Shaping a minibinder against a CarD-like/TRCF domain

Target sequence: MEIGVNSKVFYPSHGAGQIVKEKKIEFAGETKRYFEFSFLNKKLTISTPVQNIGKLGIRTVLPIEDILQQIKLLKKKPALDPQTKDYNELMNKIQELDQKGEVASFVEIIQYANFEKIYRNNEGRLIPVSITKFIKSSVEHIVSEMAVSQGISYDDAAKQFTATTGLETV

Starting binder sequence: MKLTLSEIRRRIRRLVRAGDDPAVNQFIKEQGFVDITIIEDREKKELELHLVAADGQELEVRIREDDDDQ

Folding the sequences together gives this model.
Amino acid sequence: MEIGVNSKVFYPSHGAGQIVKEKKIEFAGETKRYFEFSFLNKKLTISTPVQNIGKLGIRTVLPIEDILQQIKLLKKKPALDPQTKDYNELMNKIQELDQKGEVASFVEIIQYANFEKIYRNNEGRLIPVSITKFIKSSVEHIVSEMAVSQGISYDDAAKQFTATTGLETV
Amino acid sequence: MKLTLSEIRRRIRRLVRAGDDPAVNQFIKEQGFVDITIIEDREKKELELHLVAADGQELEVRIREDDDDQ
């Protein structure tokens, strides 16, 4: 897949956005091509060397029908046993999925984190802030990709996410 | 004599705050960095420079509009 100006992309750790222009920056005596990225729902601009796109895992957004197919799993199975009771092992699994930056990875994070919340709630234990933050960031990543893929507002994509999954976007 | 990463960060922050872009570029070149990614976050009023050296060494420098040099 070729990525260039106007490409709709997912930038790992930062979310879905668009390449708004190409520019040349002189650095260390060398002129390099850069893409400038703008991001939905953020006042964030990133200028990244074109040569680093692949290494950073920057990808085009999925078609909306593919995103919807993957997130429908959350309606039927909002929680999934991560097969570990070791909190550090759980966090390692979640961090690896977050680094992959795929919609399916974010679905898995939400499922594992929801399972941990239910498990701890049933034991009367507090929910770690990290669990809550990963749910929020994974939902935001999916919703932003839905919005960018369809060319709609973040708020409209969030309503669509909730209608599809039964989950809130907070 | 080689500067520490902490000393490099401090110098870059001071040069960026002074608005002296040629000095920033020259200093970064002198320290052996060959690659930069520039992140502007207007909500946090923060600039982040992610620098990469030829040997793969990485350095992140965060400059907030409302922070002093620490």

The target is a CarD-like/TRCF RNAP-interacting domain-containing protein from Candidatus Dojkabacteria bacterium, and the binder has 70 residues. All structures and binding outcomes here are computed, not measured.

The site centres on the target strand from L44 to P49, with which the binder's first strand pairs through backbone hydrogen bonds. Nearby, target K32, Y34 and N52 offer polar partners, while target F27 and A28 meet the binder's second helix. Each mutant is made from, and compared with, the best design so far, called the reference. Mutations are always in the binder.

1. The first mutant combines N25F, K29I and L51I. In the starting design, N25 grazes target E26 and F27, K29 rests on target A28, and L51 just reaches F27. Predicted binding suffers. F25 lies against target I25 and F27, I29 meets F27 and A28, and I51 has no lasting contact. The added hydrophobic packing leaves the loss unexplained.

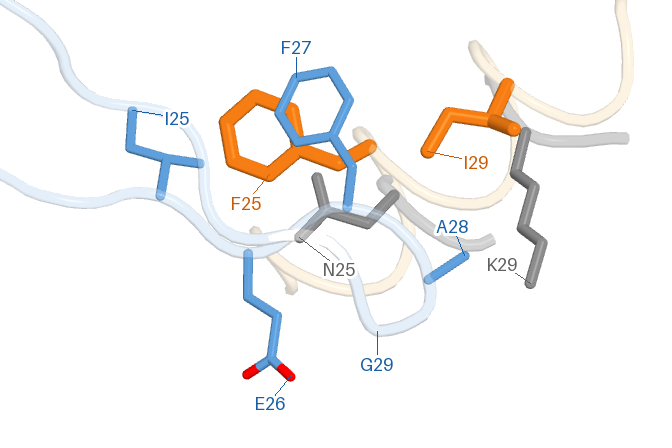
N25F and K29I beside target I25, F27 and A28, with old side chains gray, new ones orange and target residues blue. Only one of the repeated predictions is pictured each time, with dashes for its possible hydrogen bonds; the description keeps to bonds found in a majority of the models.

2. Next come D35N, T37I and L49F. D35 forms a salt bridge with target K32 and a hydrogen bond with target N52, T37 skims target Y11 and I46 through P49, and L49 has no stable partner. In our computational screen, binding is predicted to stay about the same. N35 hydrogen-bonds to both K32 and N52, I37 reaches target L56, and F49 remains unengaged. A neutral amide can apparently stand in for the charge at 35.

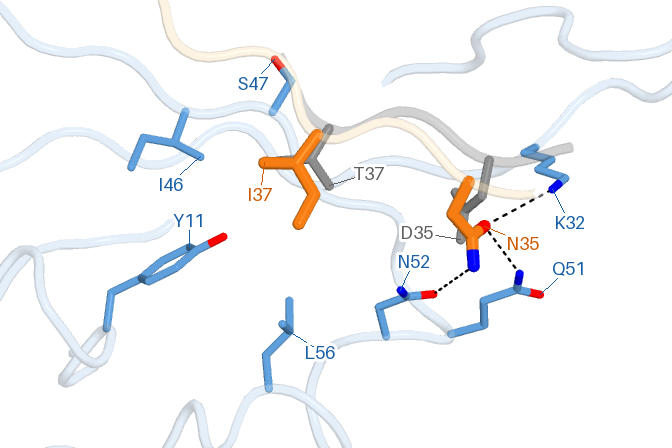
D35N and T37I with target K32, N52 and L56.

3. Here T37I joins I38N and D41L. T37 touches the target only lightly, I38 pairs its backbone with target S47, and D41 leans on target L44. Next to the reference, this mutant is predicted to bind worse. N38 hydrogen-bonds to target Y11, while the backbone bonds to target S47 and T45 pass to binder residues 39 and 41. The strand has slipped by one residue, perhaps because a polar side chain at 38 disfavors the original alignment.

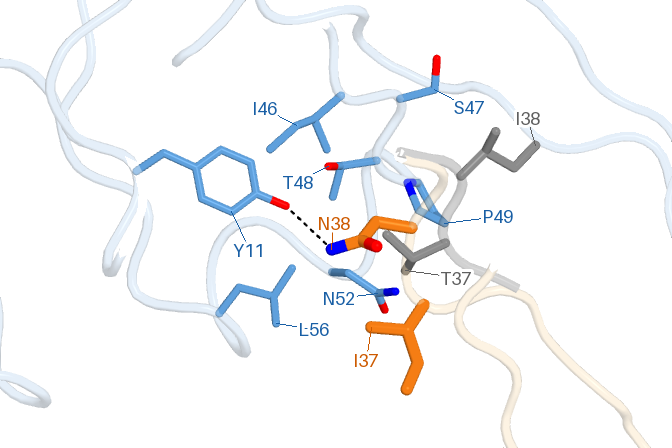
I38N and T37I near target Y11, S47 and L56, with the old binder laid onto the new pose.

4. F33Q, R42K and E43Y alter the loops. F33 brushes target F27 and A28, R42 shares a backbone hydrogen bond with target K43, and E43 grazes that lysine. The mutant is expected to lose a great deal of affinity. No reliable bound arrangement emerges, so contacts cannot tell us which mutation is responsible.

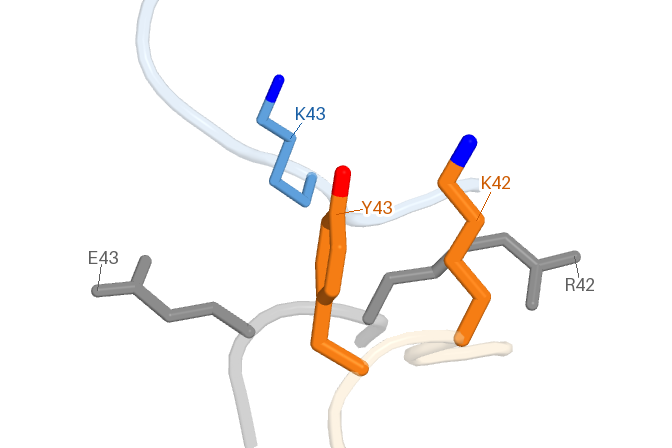
R42K and E43Y next to target K43.

5. Now T37I accompanies L5P and G32N. Neither L5 nor G32 holds a target contact, and T37 sits loosely against target Y11 and I46 through P49. Predicted binding improves, and all three mutations enter the reference. I37 adds a light touch on target L56, while P5 and N32 stay off the interface. Elsewhere, binder D35 packs against target P49, and binder R42 against target K43, with a new hydrogen bond to target T45. The strand may be better seated, though no single mutation can take the credit.

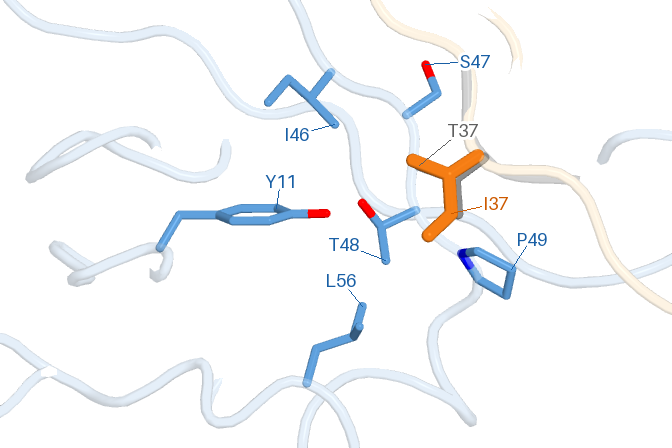
T37I among target Y11, I46, P49 and L56.

6. Consider D35I, I39V and E40Q. In the new reference, D35 engages target K32, P49 and Q51, I39 lies across target L44 and I46, and E40 pairs its backbone with target T45. The screen predicts much weaker binding. The binder finds no dependable placement. Isoleucine cannot make aspartate's polar side-chain bonds, which plausibly contributes.

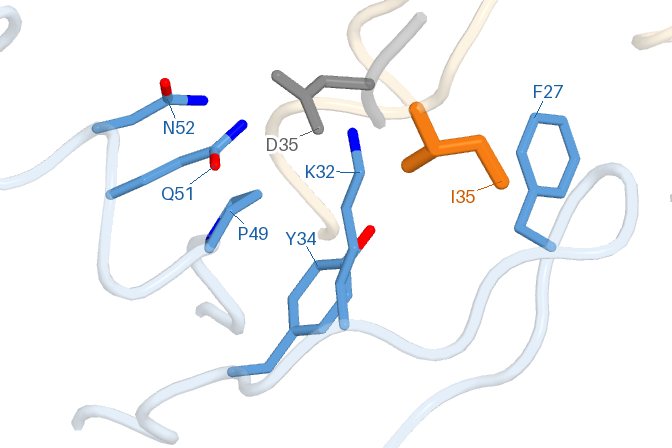
D35I with target K32, P49, Q51 and N52.

7. This mutant carries N25G, I39E and D41R. N25 hydrogen-bonds to the backbone of target E26, I39 covers target L44 and I46, and D41 also meets L44. It is predicted to bind about as well as the reference, which stays in place. E39 keeps I46 and hydrogen-bonds to target H14, and R41 still rests on L44. The new bond may offset contacts lost at binder positions 25, 36 and 42.

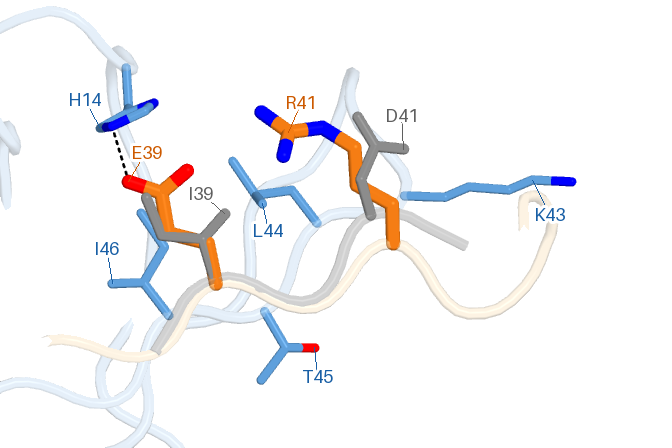
I39E and D41R facing target H14, L44 and I46.

8. I38A, I39V and E40Q change consecutive strand residues. I38 and E40 pair with the backbone of target S47 and T45, and I39 packs against target L44 and I46. Affinity is expected to fall sharply. All these contacts survive, so they do not explain the result. Smaller side chains may bury less surface, alanine favors strands less than isoleucine does, and the charge at 40 may also matter.

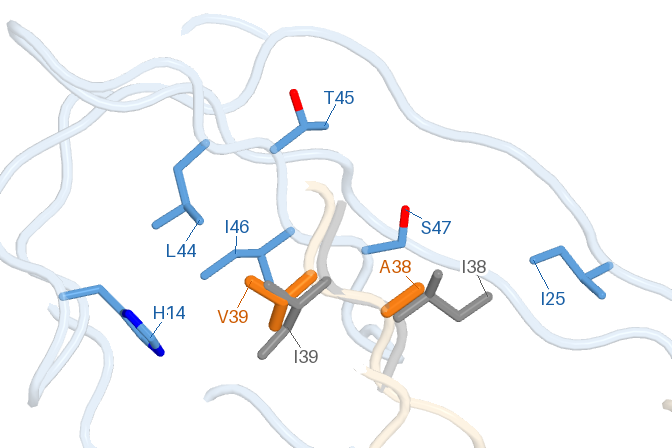
I39V and I38A near target I25, L44, I46 and S47.

9. Take N25H, I36K and E43Y. N25 bonds to the backbone of target E26, I36 touches target F27 and bonds through its backbone to target Y34, and E43 lies along target K43. Modelled binding suffers greatly. K36 keeps both partners and bonds to the E26 backbone, H25 only packs against E26, and Y43 stays on K43, where binder R42 loses its packing. A charge beside the F27 ring may be costly, as may removing an acid next to K43.

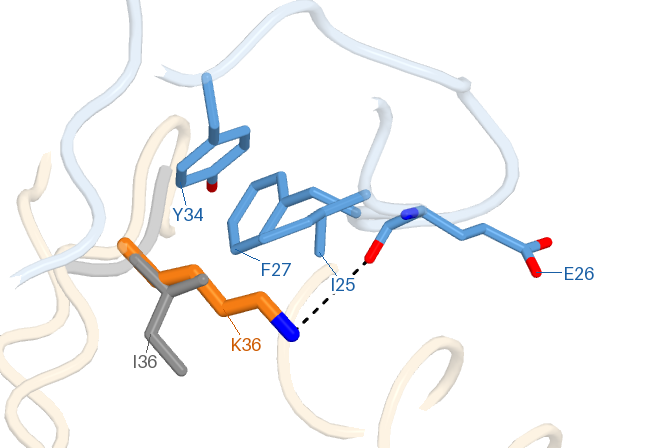
I36K beside target E26, F27 and Y34.

10. The mutations are I28T, D35Y and E40N. I28 packs against target F27, D35 holds the salt bridge to target K32, and E40 pairs with target T45. Our computation predicts greatly weakened binding. With no trustworthy complex to inspect, we can only suspect reduced hydrophobic cover for F27, a bulky ring at 35, or the loss of negative charge.

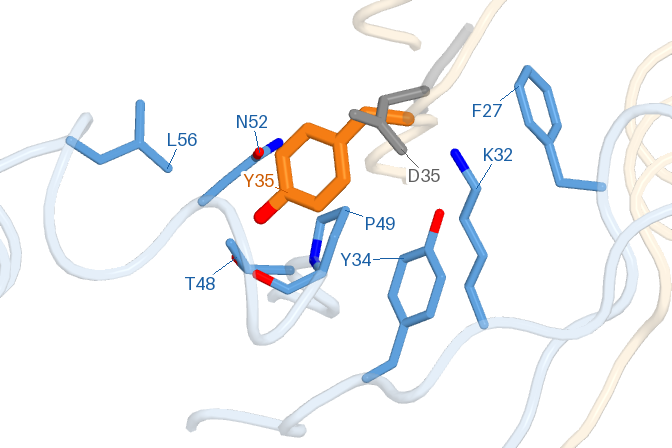
D35Y near target K32, P49 and N52, with the mutant laid onto the earlier design's pose.

11. Now examine F33Y, D35P and R42M. F33 grazes target F27, D35 bonds to target K32 and Q51, and R42 engages target K43 and T45. Against the reference, the mutant is modelled as binding worse. Y33 has no steady partner, P35 meets target F27 and Y34 without a salt bridge, and M42 keeps K43 but loses the T45 bond. Binder I28 and I36 also lose their packing on F27, so both polar and hydrophobic losses probably count.

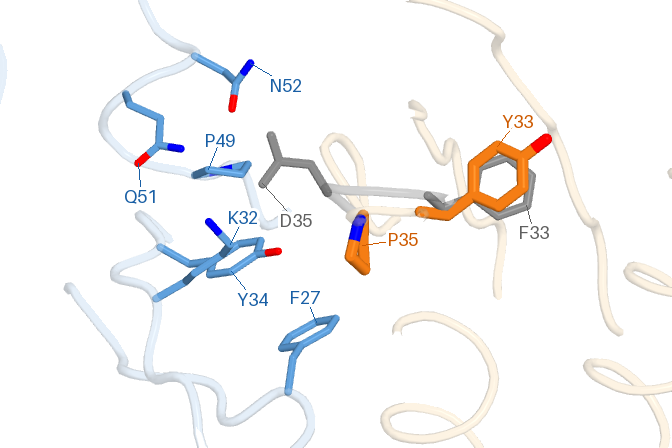
D35P and F33Y with target F27, K32 and Y34.

12. N25R, I28Y and I39N come together. N25 bonds to target E26, I28 rests on target F27, and I39 spans target L44 and I46. The mutant is expected to keep roughly the reference's affinity, and is not carried forward. R25 only brushes E26 and N39 retains just I46, while Y28 packs against F27, joined by binder F33 and L51. Fuller enclosure of that ring may balance the losses elsewhere.

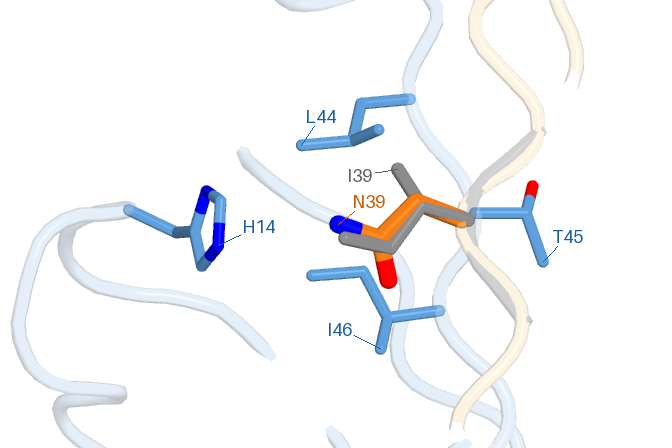
I39N facing target H14, L44 and I46.

13. Next are N25L, I39W and D41V. N25 bonds to target E26, both I39 and D41 contact target L44, and I39 also covers target I46. Computed binding suffers badly. No convincing bound structure results. Tryptophan may be too large at 39, but the other mutations cannot be excluded.

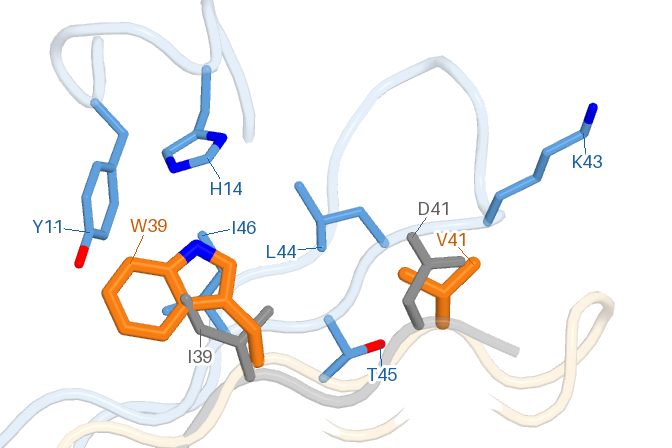
I39W and D41V near target Y11, H14, L44 and I46.

14. This mutant has F33H, I37M and I38L. F33 lightly touches target F27, I37 skims a patch including target Y11 and L56, and I38 pairs with target S47. The screen predicts a large drop in binding. The binder's placement is uncertain. Both strand mutations remove beta-branching, the fork next to the backbone that favors an extended chain, and so may undermine pairing.

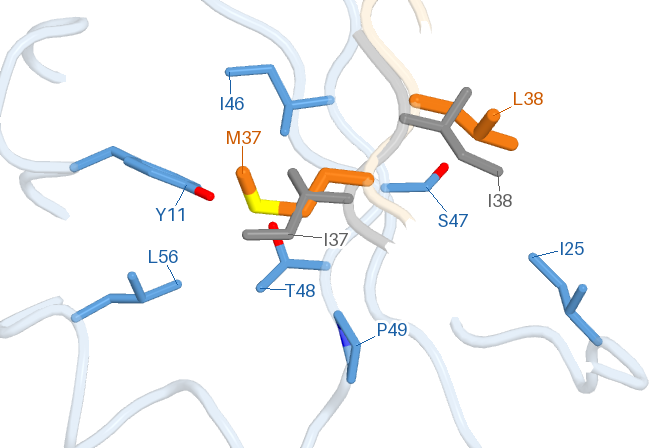
I37M and I38L with target Y11, I25, S47 and L56.

15. Turn to I38V, R42K and E43L. I38 pairs with target S47, R42 bonds to target K43 and T45, and E43 packs against K43. Compared with the reference, the mutant is predicted to bind far worse. Backbone pairing and K43 packing persist, but K42 lacks the T45 bond. That loss, a smaller side chain at 38 and a missing acid at 43 may each contribute. Valine is beta-branched, so keeping the branch is not sufficient here.

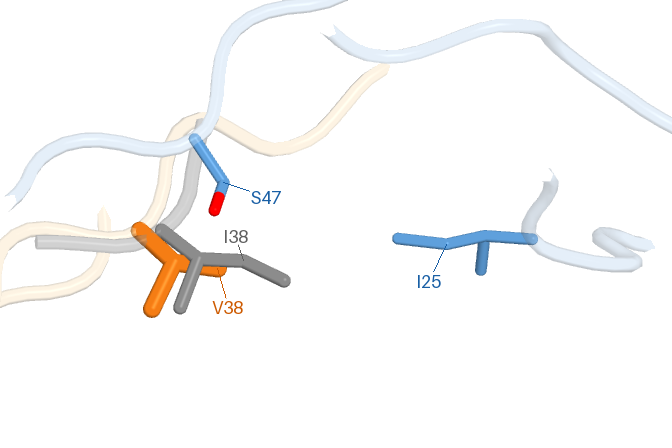
I38V beside target I25 and S47.

16. Here the mutations are I12T, I28F and I36A. I12 has no lasting target contact, I28 and I36 both meet target F27, and the I36 backbone bonds to target Y34. The mutant is expected to gain affinity, and becomes the reference. F28 and A36 preserve those contacts, and T12 stays off the interface. Binder F33 and L51 now pack against F27, and binder N25 bonds to the backbone of target A28. A larger residue at 28 with a smaller one at 36 may fit the F27 ring better, although the mutations are not tested separately.

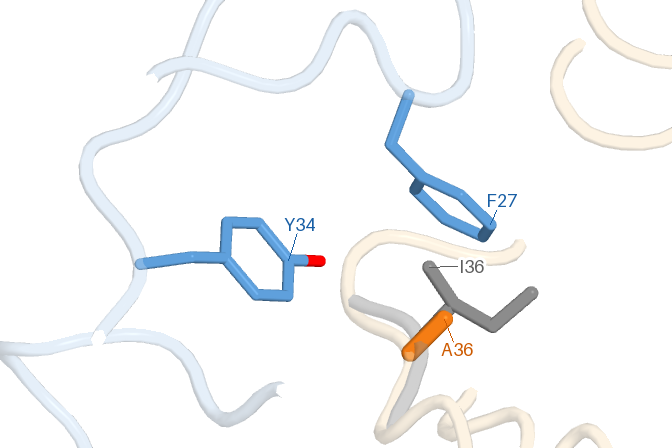
I36A next to target F27 and Y34.

The best design overall is mutant 16, which carries L5P, I12T, I28F, G32N, I36A and T37I and is predicted to bind better than the start.

Final binder sequence: MKLTPSEIRRRTRRLVRAGDDPAVNQFFKEQNFVDAIIIEDREKKELELHLVAADGQELEVRIREDDDDQ

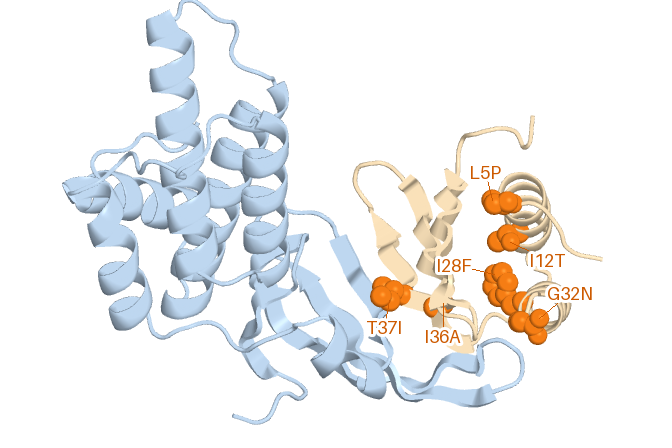
The whole final complex, with the target pale blue, the binder pale orange and side chains that differ from the start as orange spheres.

The predictions favor a binder strand whose residues 38, 40 and 42 pair with the backbone of target S47, T45 and K43. Along it, they favor isoleucine at 37 and 38, against target L56 and I25, and a small polar residue at 35, aspartate or perhaps asparagine, for target K32 and N52. They also favor a hydrophobic pocket around target F27, built from an aromatic residue at binder position 28, a small one at 36, and F33 and L51.

Binder I39 suits target L44 and I46, though glutamate and asparagine are tolerated in some combinations. Binder F33, I38, E40, R42 and E43 are best kept, since every mutant altering one has weaker predicted binding. The predictions also argue against hydrophobic residues or proline at 35, lysine at 36 and tryptophan at 39. Because the mutations come in groups, each of these preferences remains an inference.